# Designing a minibinder against the peptide chaperone PqqD: a residue-level account

An arginine exposed in a loop, with two aspartates and a valine just ahead of it, is the most distinctive feature of this site. The target is the bacterial pyrroloquinoline quinone biosynthesis peptide chaperone PqqD, and the binder is an 88-residue minibinder. Every structure and every outcome below is computed from modeled complexes of the two chains; nothing is measured.

Target sequence: MSPASAAAVPRVAPKARLQWDDVRNRHVLLYPEGLVILNHTGAEILGVCDGVRSLAEIVATLEQRYGASGLEPDVCALLDGLAAKGLVLYGP

Starting binder sequence: ENVVVEHFKRYLREFVRAIEEDDPELLFKILREIERLFKENGLYEQKERFDEAFDELIEDNGDVEVIDFEEIFRYFEENGFTVEDFLR

Structure prediction before any mutation:
């Protein structure tokens, strides 16, 4: 698991904010240069990235919520994509 | 109609200022105010054009879809989306 380990603690970067777009009925992640369009799953993932829960805890929370397994690749793909843009931070 | 033009011009000026100040919450609020302005004044064709322009600016950047605020403003300038051109 790279760059995130199961113990890594993701958080939304200070410059970004999760918001509901009531005009288009979707979630967005706002940052100074623009916004990221999120589907329901992406918004759920970012909604539990509180800088306290580890990646393992986030995956477990979502799998319990959905009654599903095997969500880690989807969670990691979103978070890594946002981390590449500096919108998600891993660690302290 | 002149009130609508003045509100739209003010929102565009505030949008540029918000870009310079790196204030994404204000930028997003301004976009919603523009759409509300169209809706409250029965300008549904203009609202539809705004929504379509917004969707056309979506960039697929890896596993995420993004919209760039400066591209939104540039789109308005290049496509005559000023209130004067818009209300012709």

The arginine is target Arg24, and the residues ahead of it are Asp21, Asp22 and Val23. Beside this charged loop lies a greasier surface: target strand residues Val28, Leu30, Leu35, Val36 and Ile37, and helix residue Leu82. The starting binder meets the site in two ways. Its helix 2 lies over the loop and the nearby strands, with binder Phe28 among the greasy target residues and binder Glu35 paired with target Arg24. Its strand 2 runs along the target's strand edge, where the backbones of binder Glu65 and Ile67 hydrogen-bond with target Ile37 and Leu35. In each trial, replacements are made on the best design so far, called the reference.

## 1. Binder positions 35, 45 and 54

The replacements are Glu35 to Asp on helix 2, and Glu45 to Lys and Phe54 to Leu on helix 3. Together they are favored by the calculation, and all three enter the reference. Glu35 packs against target Val23 and forms a salt bridge with target Arg24; Asp35 keeps only the Val23 contact. Phe54 lies against Arg24, whereas Leu54 merely grazes it. Position 45 has no steady target contact before or after. Binder Phe28 gains target Gln19 and loses Leu35. The contacts mostly shrink, so they do not explain the gain.

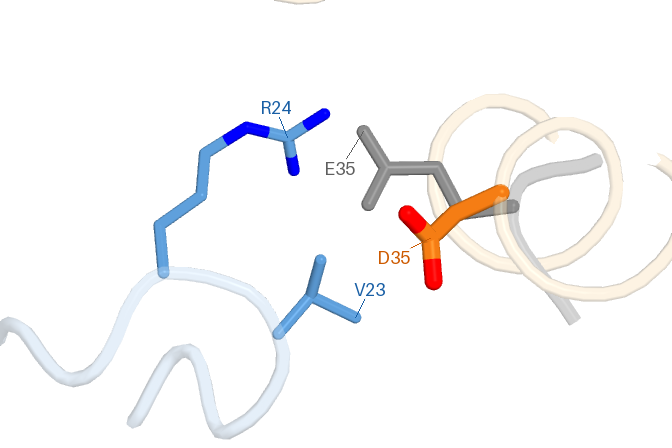
Glu35 to Asp in the binder, near target Val23 and Arg24; the old side chain is gray, the new one orange and the target's residues blue. Here and below, any dashes link polar atoms that lie close in one sampled model; the text counts only contacts that most of the models share.

## 2. Binder positions 28 and 51

Phe28 to Gln on helix 2 is combined with Asp51 to Asn on helix 3. The predicted effect is strongly negative, and the reference stands. In the reference, Phe28 packs against target Gln19, Asp21, Val28 and Leu30, while Asp51 forms a salt bridge with target Arg24. With both replaced, the model no longer places the binder reliably, so no new contacts can be read. Glutamine is polar where the aromatic ring met greasy residues, and asparagine lacks the charge that pairs with arginine; either change may contribute, and the trial does not separate them.

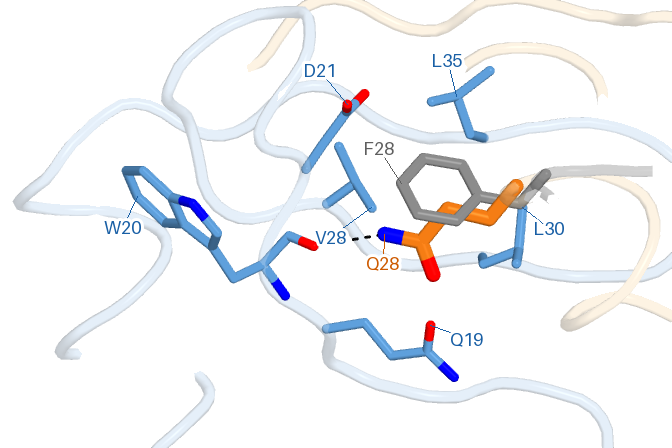
Phe28 to Gln in the binder, with target Gln19, Trp20, Asp21, Val28, Leu30 and Leu35.

## 3. Binder position 32

A single replacement, Arg32 to Lys, is made on helix 2, above the target's acidic loop. It is favored by the calculation and becomes part of the reference. Both side chains form a salt bridge with target Asp22, and Lys32 also packs against target Val23. Phe28 gives up its contact with Gln19. Since the positive charge is kept, the added Val23 contact may account for the gain.

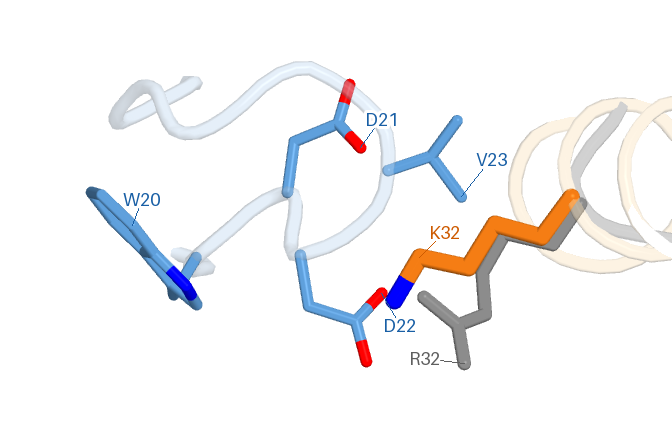
Arg32 to Lys in the binder, with target Trp20, Asp21, Asp22 and Val23.

## 4. Binder positions 25, 28 and 47

This trial joins Glu25 to Lys and Phe28 to Val, both on helix 2, with Lys47 to Phe on helix 3. The set is heavily disfavored by the calculation and is dropped. In the reference, Glu25 forms a salt bridge with target Arg17, Phe28 packs against target Asp21, Val28, Leu30 and Leu35, and Lys47 just grazes target Val23. The changed binder has no dependable modeled position. Lysine at 25 would set a positive charge near Arg17, and valine is much smaller than phenylalanine; both are plausible causes, but the three replacements cannot be told apart here.

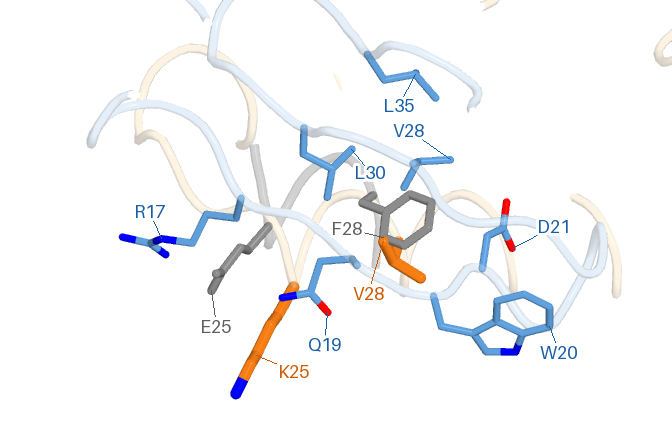
Phe28 to Val and Glu25 to Lys in the binder, with target Arg17, Gln19, Trp20, Asp21, Val28, Leu30 and Leu35.

## 5. Binder positions 22, 61 and 64

The replacements are Asp22 to Arg in a loop, Asn61 to Asp on strand 1 and Val64 to Leu on strand 2. Their combined predicted effect is positive, and the reference takes up all three. Asp22 packs against target Pro32; Arg22 does too, and adds a salt bridge with target Glu33. Asn61 only grazes target Lys85, while Asp61 forms a salt bridge with it. Leu64 keeps the contacts of Val64 with target Val36 and Leu82 and reaches Gly81 as well. Elsewhere, Asp63 loses target Ala77 and Val66 loses Lys85. Better charge matching and a larger greasy side chain may explain the gain, though their shares are unknown.

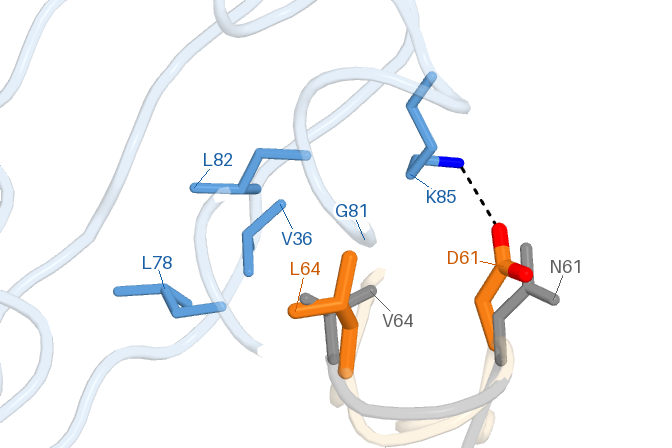
Val64 to Leu and Asn61 to Asp in the binder, with target Val36, Leu78, Gly81, Leu82 and Lys85.

## 6. Binder positions 55, 64 and 65

Asp55 to Trp on helix 3 is tried with Leu64 to Ile and Glu65 to Gly on strand 2. The predicted effect is negative by a wide margin, so the reference is unchanged. Asp55 grazes target Arg26, Leu64 packs against Val36, Gly81 and Leu82, and the backbone of Glu65 hydrogen-bonds with target Ile37. None of these contacts can be followed afterwards, because the model finds no trustworthy placement. Glycine has no side chain and may loosen the strand, but the other two replacements could matter as much.

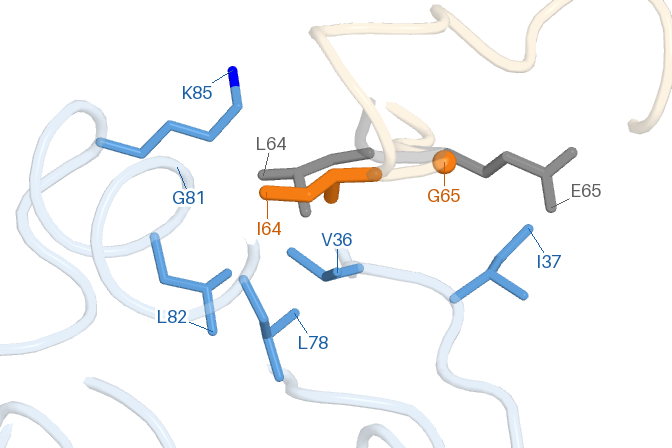
Leu64 to Ile and Glu65 to Gly in the binder, with target Val36, Ile37, Leu78, Gly81, Leu82 and Lys85.

## 7. Binder position 36

Arg36 to Lys is the only replacement, on helix 2. The calculation sees no real change, and the reference keeps Arg36. Neither side chain has a steady contact with the target. The replacement also preserves the positive charge, which fits the flat result.

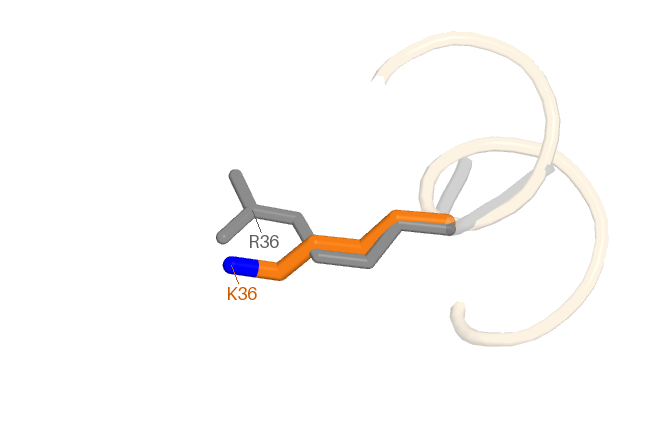
Arg36 to Lys in the binder; no target residue is close enough to be drawn.

## 8. Binder positions 50, 55 and 65

Here Phe50 to Gln and Asp55 to Gln on helix 3 accompany Glu65 to Lys on strand 2. The trio is strongly disfavored by the calculation and is not kept. Phe50 loses its light touch on target Arg24, Gln55 still grazes Arg26 as Asp55 does, and the backbone hydrogen bond between position 65 and target Ile37 survives. Binder Pro24 even gains Leu30, and Asp35 gains a salt bridge with Arg24. These contacts do not explain so large a loss. Removing two negative charges from a binder that faces several target arginines may be part of it.

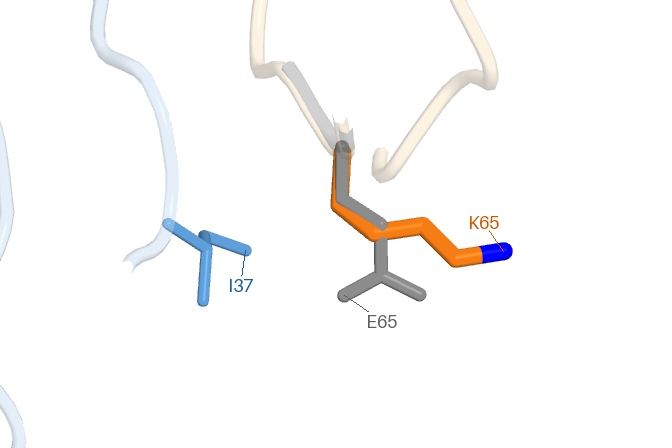
Glu65 to Lys in the binder, with target Ile37.

## 9. Binder positions 25, 36 and 46

The replacements are Glu25 to Val and Arg36 to Lys on helix 2, and Gln46 to Ala on helix 3. As a group they are favored by the calculation, and the reference now carries them. Glu25 gives up its salt bridge with target Arg17; Val25 only brushes Arg17 and Leu30. Neighboring Pro24 gains a contact with Leu30. Positions 36 and 46 stay without steady target contact. A greasier side chain near Leu30 may outweigh the lost charge pair, but the trial does not isolate position 25.

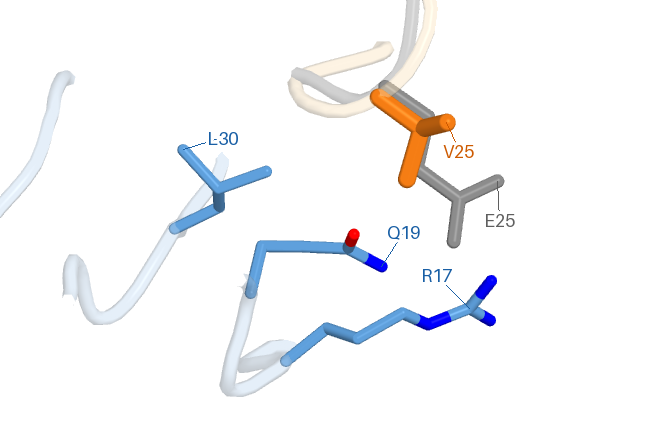
Glu25 to Val in the binder, with target Arg17, Gln19 and Leu30.

## 10. Binder positions 60, 73 and 83

Asp60 to Lys on strand 1, Phe73 to Ala on helix 4 and Val83 to Leu on helix 5 are made together. The predicted effect is close to nil, and the reference stays as it is. None of the three positions has a steady target contact, old or new, which fits the result. The one recorded shift is that binder Val66 loses its packing against target Val36.

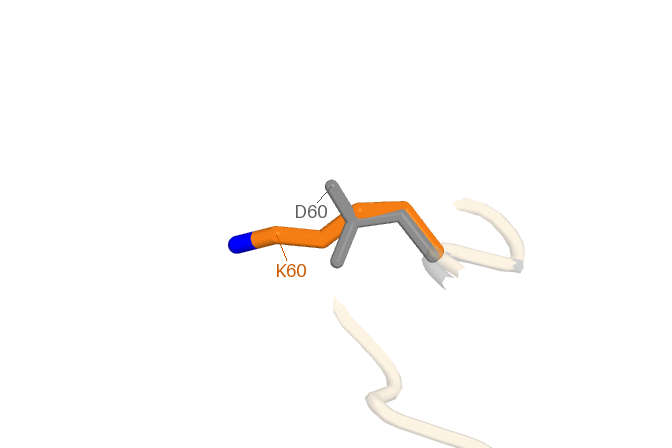
Asp60 to Lys in the binder; no target residue is close enough to be drawn.

## 11. Binder positions 39 and 47

Lys39 to Leu on helix 2 is paired with Lys47 to Phe on helix 3. The predicted effect is positive, and both replacements join the reference. Position 39 has no steady target contact in either form. Lys47 just grazes target Val23, while Phe47 packs against it. Nearby, Phe28 regains Gln19, and Lys32 adds a salt bridge with Asp21 while losing Val23 and coming close to the like-charged Arg24. A large aromatic side chain against Val23 is a reasonable source of the gain, though Leu39 cannot be ruled out.

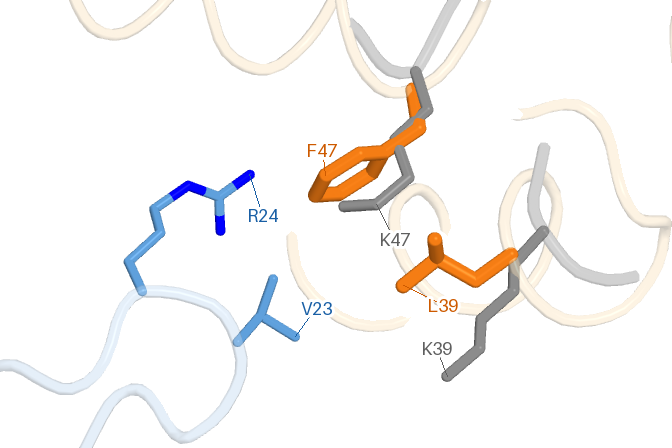
Lys47 to Phe and Lys39 to Leu in the binder, with target Val23 and Arg24.

## 12. Binder positions 5, 68 and 83

This trial combines Val5 to Leu on helix 1, Asp68 to His on strand 2 and Val83 to Leu on helix 5. The calculation rates the result level with the reference, which is retained. Asp68 lightly touches target Glu33 and Gly34; His68 does the same and also brushes Tyr31. Positions 5 and 83 have no steady target contact. Leu64 gains Lys85. Such light contacts at position 68 probably carry little weight.

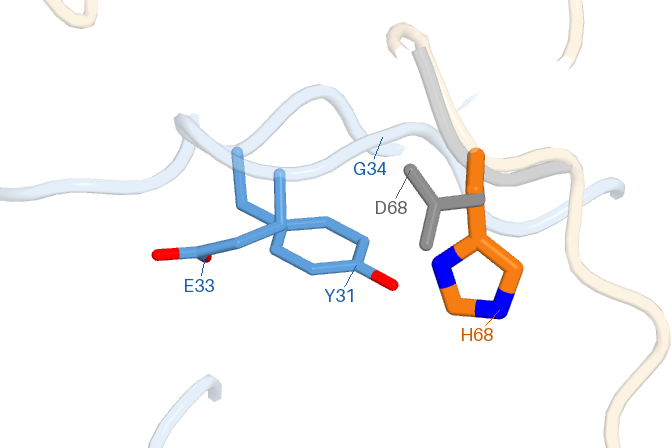
Asp68 to His in the binder, with target Tyr31, Glu33 and Gly34.

## 13. Binder position 28

Phe28 to Val is made alone on helix 2. It is strongly disfavored by the calculation, and Phe28 remains in the reference. Phe28 packs against target Gln19, Asp21, Val28 and Leu30; Val28 of the binder keeps only Leu30. Lys32 also exchanges its salt bridge with target Asp21 for packing on Val23, and Phe69 gains Leu35. With no other replacement present, the loss belongs to this one, probably because valine is too small to fill the space of the aromatic ring.

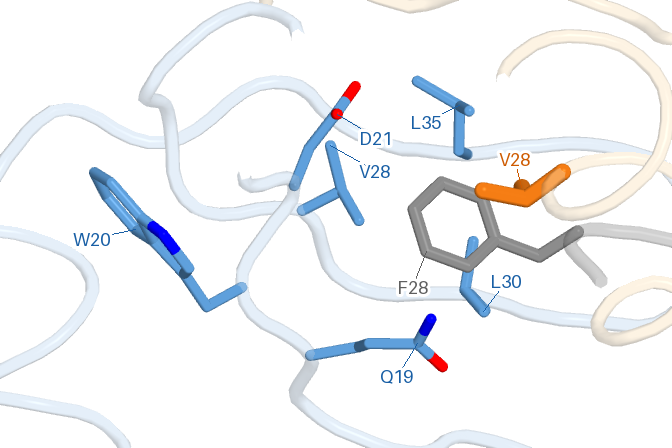
Phe28 to Val in the binder, with target Gln19, Trp20, Asp21, Val28, Leu30 and Leu35.

## 14. Binder positions 25, 47 and 54

Val25 to Ala on helix 2 is joined by Phe47 to Arg and Leu54 to Phe on helix 3. The predicted effect is plainly negative, and the reference is kept. Val25 packs against target Arg17, but Ala25 only grazes Arg17 and Leu30. Arg47 loses the Val23 contact of Phe47. Phe54 gains packing on Arg24, yet this does not offset the rest. Lys32 also loses its salt bridge with Asp21. Less greasy contact at positions 25 and 47 is a likely cause, with the shares unresolved.

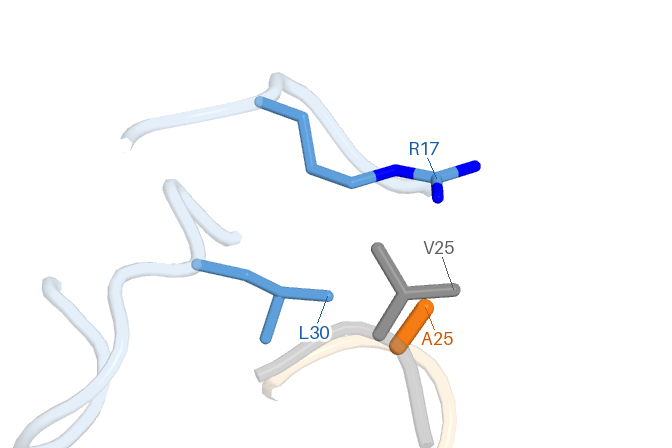
Val25 to Ala in the binder, with target Arg17 and Leu30.

## 15. Binder positions 64, 65 and 67

Three strand 2 replacements are tested at once: Leu64 to His, Glu65 to Trp and Ile67 to Met. They are heavily disfavored by the calculation and go no further. Yet much of the local contact survives. His64 still packs against target Val36 and Leu82, and adds Gly81. Trp65 and Met67 keep their backbone hydrogen bonds with Ile37 and Leu35; Trp65 gains packing on Ile37, which Met67 loses. Farther away, Pro24 loses Leu30, Phe28 loses Gln19 and Lys32 loses its Asp21 salt bridge. The contacts only partly explain the outcome; the polarity of histidine in a greasy patch may add to it.

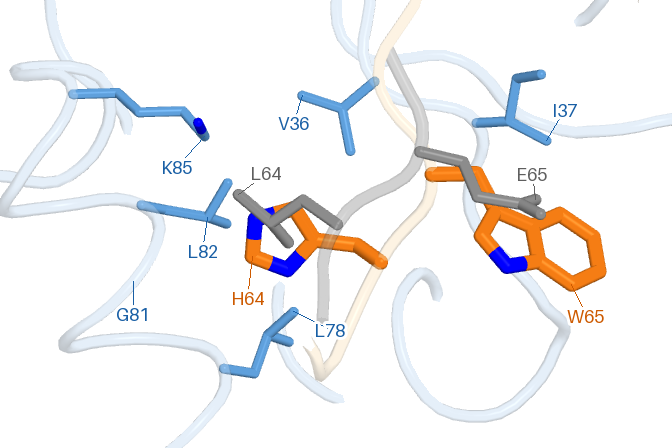
Leu64 to His and Glu65 to Trp in the binder, with target Val36, Ile37, Leu78, Gly81, Leu82 and Lys85.

## 16. Binder positions 24, 28 and 51

Pro24 to Val and Phe28 to Met on helix 2 are combined with Asp51 to Phe on helix 3. The predicted effect is strongly negative, and the reference does not change. Val24 keeps the packing of Pro24 on target Leu30, Tyr31 and Pro32 and adds Arg17. Met28 holds Gln19 and Leu30 but loses Asp21 and Val28. Phe51 packs on Val23 and Arg24 in place of the Arg24 salt bridge. Other contacts appear, including a salt bridge between binder Asp55 and target Arg26. The lost aromatic ring at 28 and lost charge at 51 are plausible causes that this trial cannot separate.

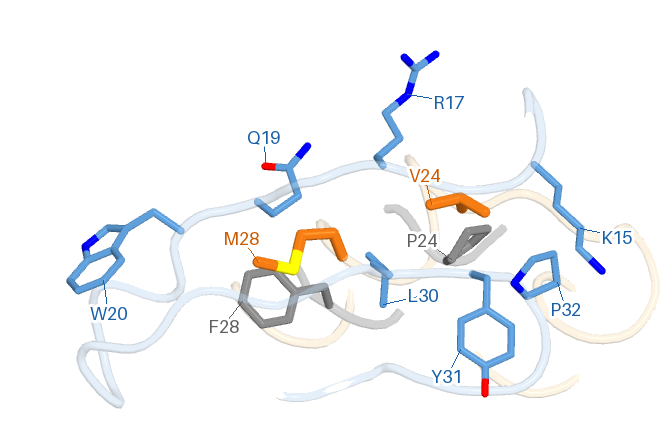
Pro24 to Val and Phe28 to Met in the binder, with target Lys15, Arg17, Gln19, Trp20, Leu30, Tyr31 and Pro32.

## 17. Binder positions 32, 50 and 68

The replacements are Lys32 to Arg on helix 2, Phe50 to Leu on helix 3 and Asp68 to Tyr on strand 2. The calculation finds the set roughly equal to the reference, and none is adopted. Lys32 forms salt bridges with target Asp21 and Asp22; Arg32 keeps only the one with Asp21. Leu50 grazes Arg24 just as Phe50 does, while Tyr68 packs on Glu33. Val66 loses Val36. The positive charge at 32 is retained, which may be why little changes.

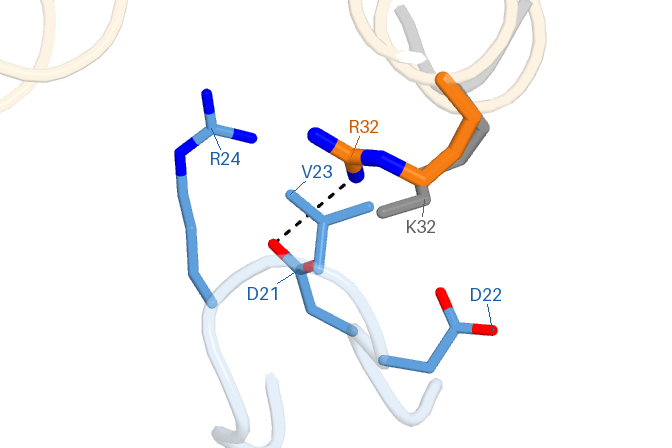
Lys32 to Arg in the binder, with target Asp21, Asp22, Val23 and Arg24.

## 18. Binder positions 32, 61 and 64

Lys32 to Asp on helix 2 is combined with Asp61 to Gly on strand 1 and Leu64 to Lys on strand 2. The set is strongly disfavored by the calculation, and the reference holds. Lys32 pairs with target Asp21 and Asp22, Asp61 with Lys85, and Leu64 packs against Val36 and Leu82. After the replacements, the binder cannot be placed with confidence. Aspartate at 32 would face two target aspartates, and lysine at 64 would bring charge to a greasy patch near Lys85; these mismatches may act together.

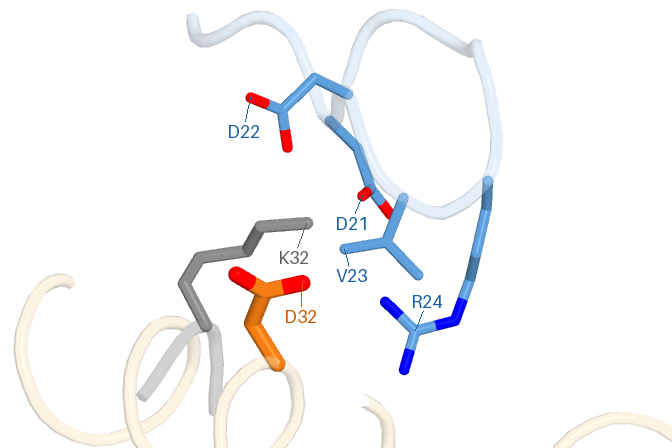
Lys32 to Asp in the binder, with target Asp21, Asp22, Val23 and Arg24.

## The final design

The best design overall is the reference left by trial 11, and the calculation favors it over the starting binder by a large margin.

Final binder sequence: ENVVVEHFKRYLREFVRAIEERDPVLLFKILKEIDKLFLENGLYKAFERFDEALDELIEDDGDLEVIDFEEIFRYFEENGFTVEDFLR

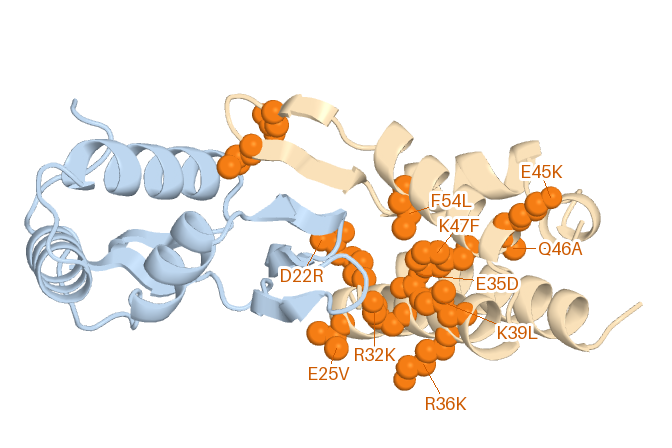
The whole final complex, with the target pale blue, the binder pale orange and the side chains that differ from the start shown as orange spheres.

## What this target wants from a binder

The clearest lesson concerns binder position 28. The predictions favor phenylalanine against target Gln19, Asp21, Val28 and Leu30. Valine fails there even alone, and glutamine and methionine appear only in losing groups.

Facing target Asp21 and Asp22, position 32 needs a positive charge. Lysine is favored over arginine in the one direct comparison, the reverse swap is neutral in company, and aspartate occurs only in a failed set. Opposite target Arg24, an acid at position 51 looks worth keeping, although both of its replacements are tested alongside changes at 28. Arginine at 22 and aspartate at 61 suit target Glu33 and Lys85, with the credit shared among grouped replacements.

Greasy side chains seem to suit positions 25, 47 and 64: valine near target Arg17 and Leu30, phenylalanine on Val23, and leucine against Val36 and Leu82. This evidence also comes from groups, and phenylalanine at 47 appears in one losing set as well as a favored one. Along strand 2, the backbone pairing with target Leu35 and Ile37 is best left alone; all three replacements of Glu65 fall in strongly disfavored sets, even where that pairing survives.

The predictions advise against shrinking the aromatic side chain at 28, placing like charges together, or putting polar groups in the greasy patch. Positions without steady target contact, such as 60, 73 and 83, appear tolerant and offer little to gain.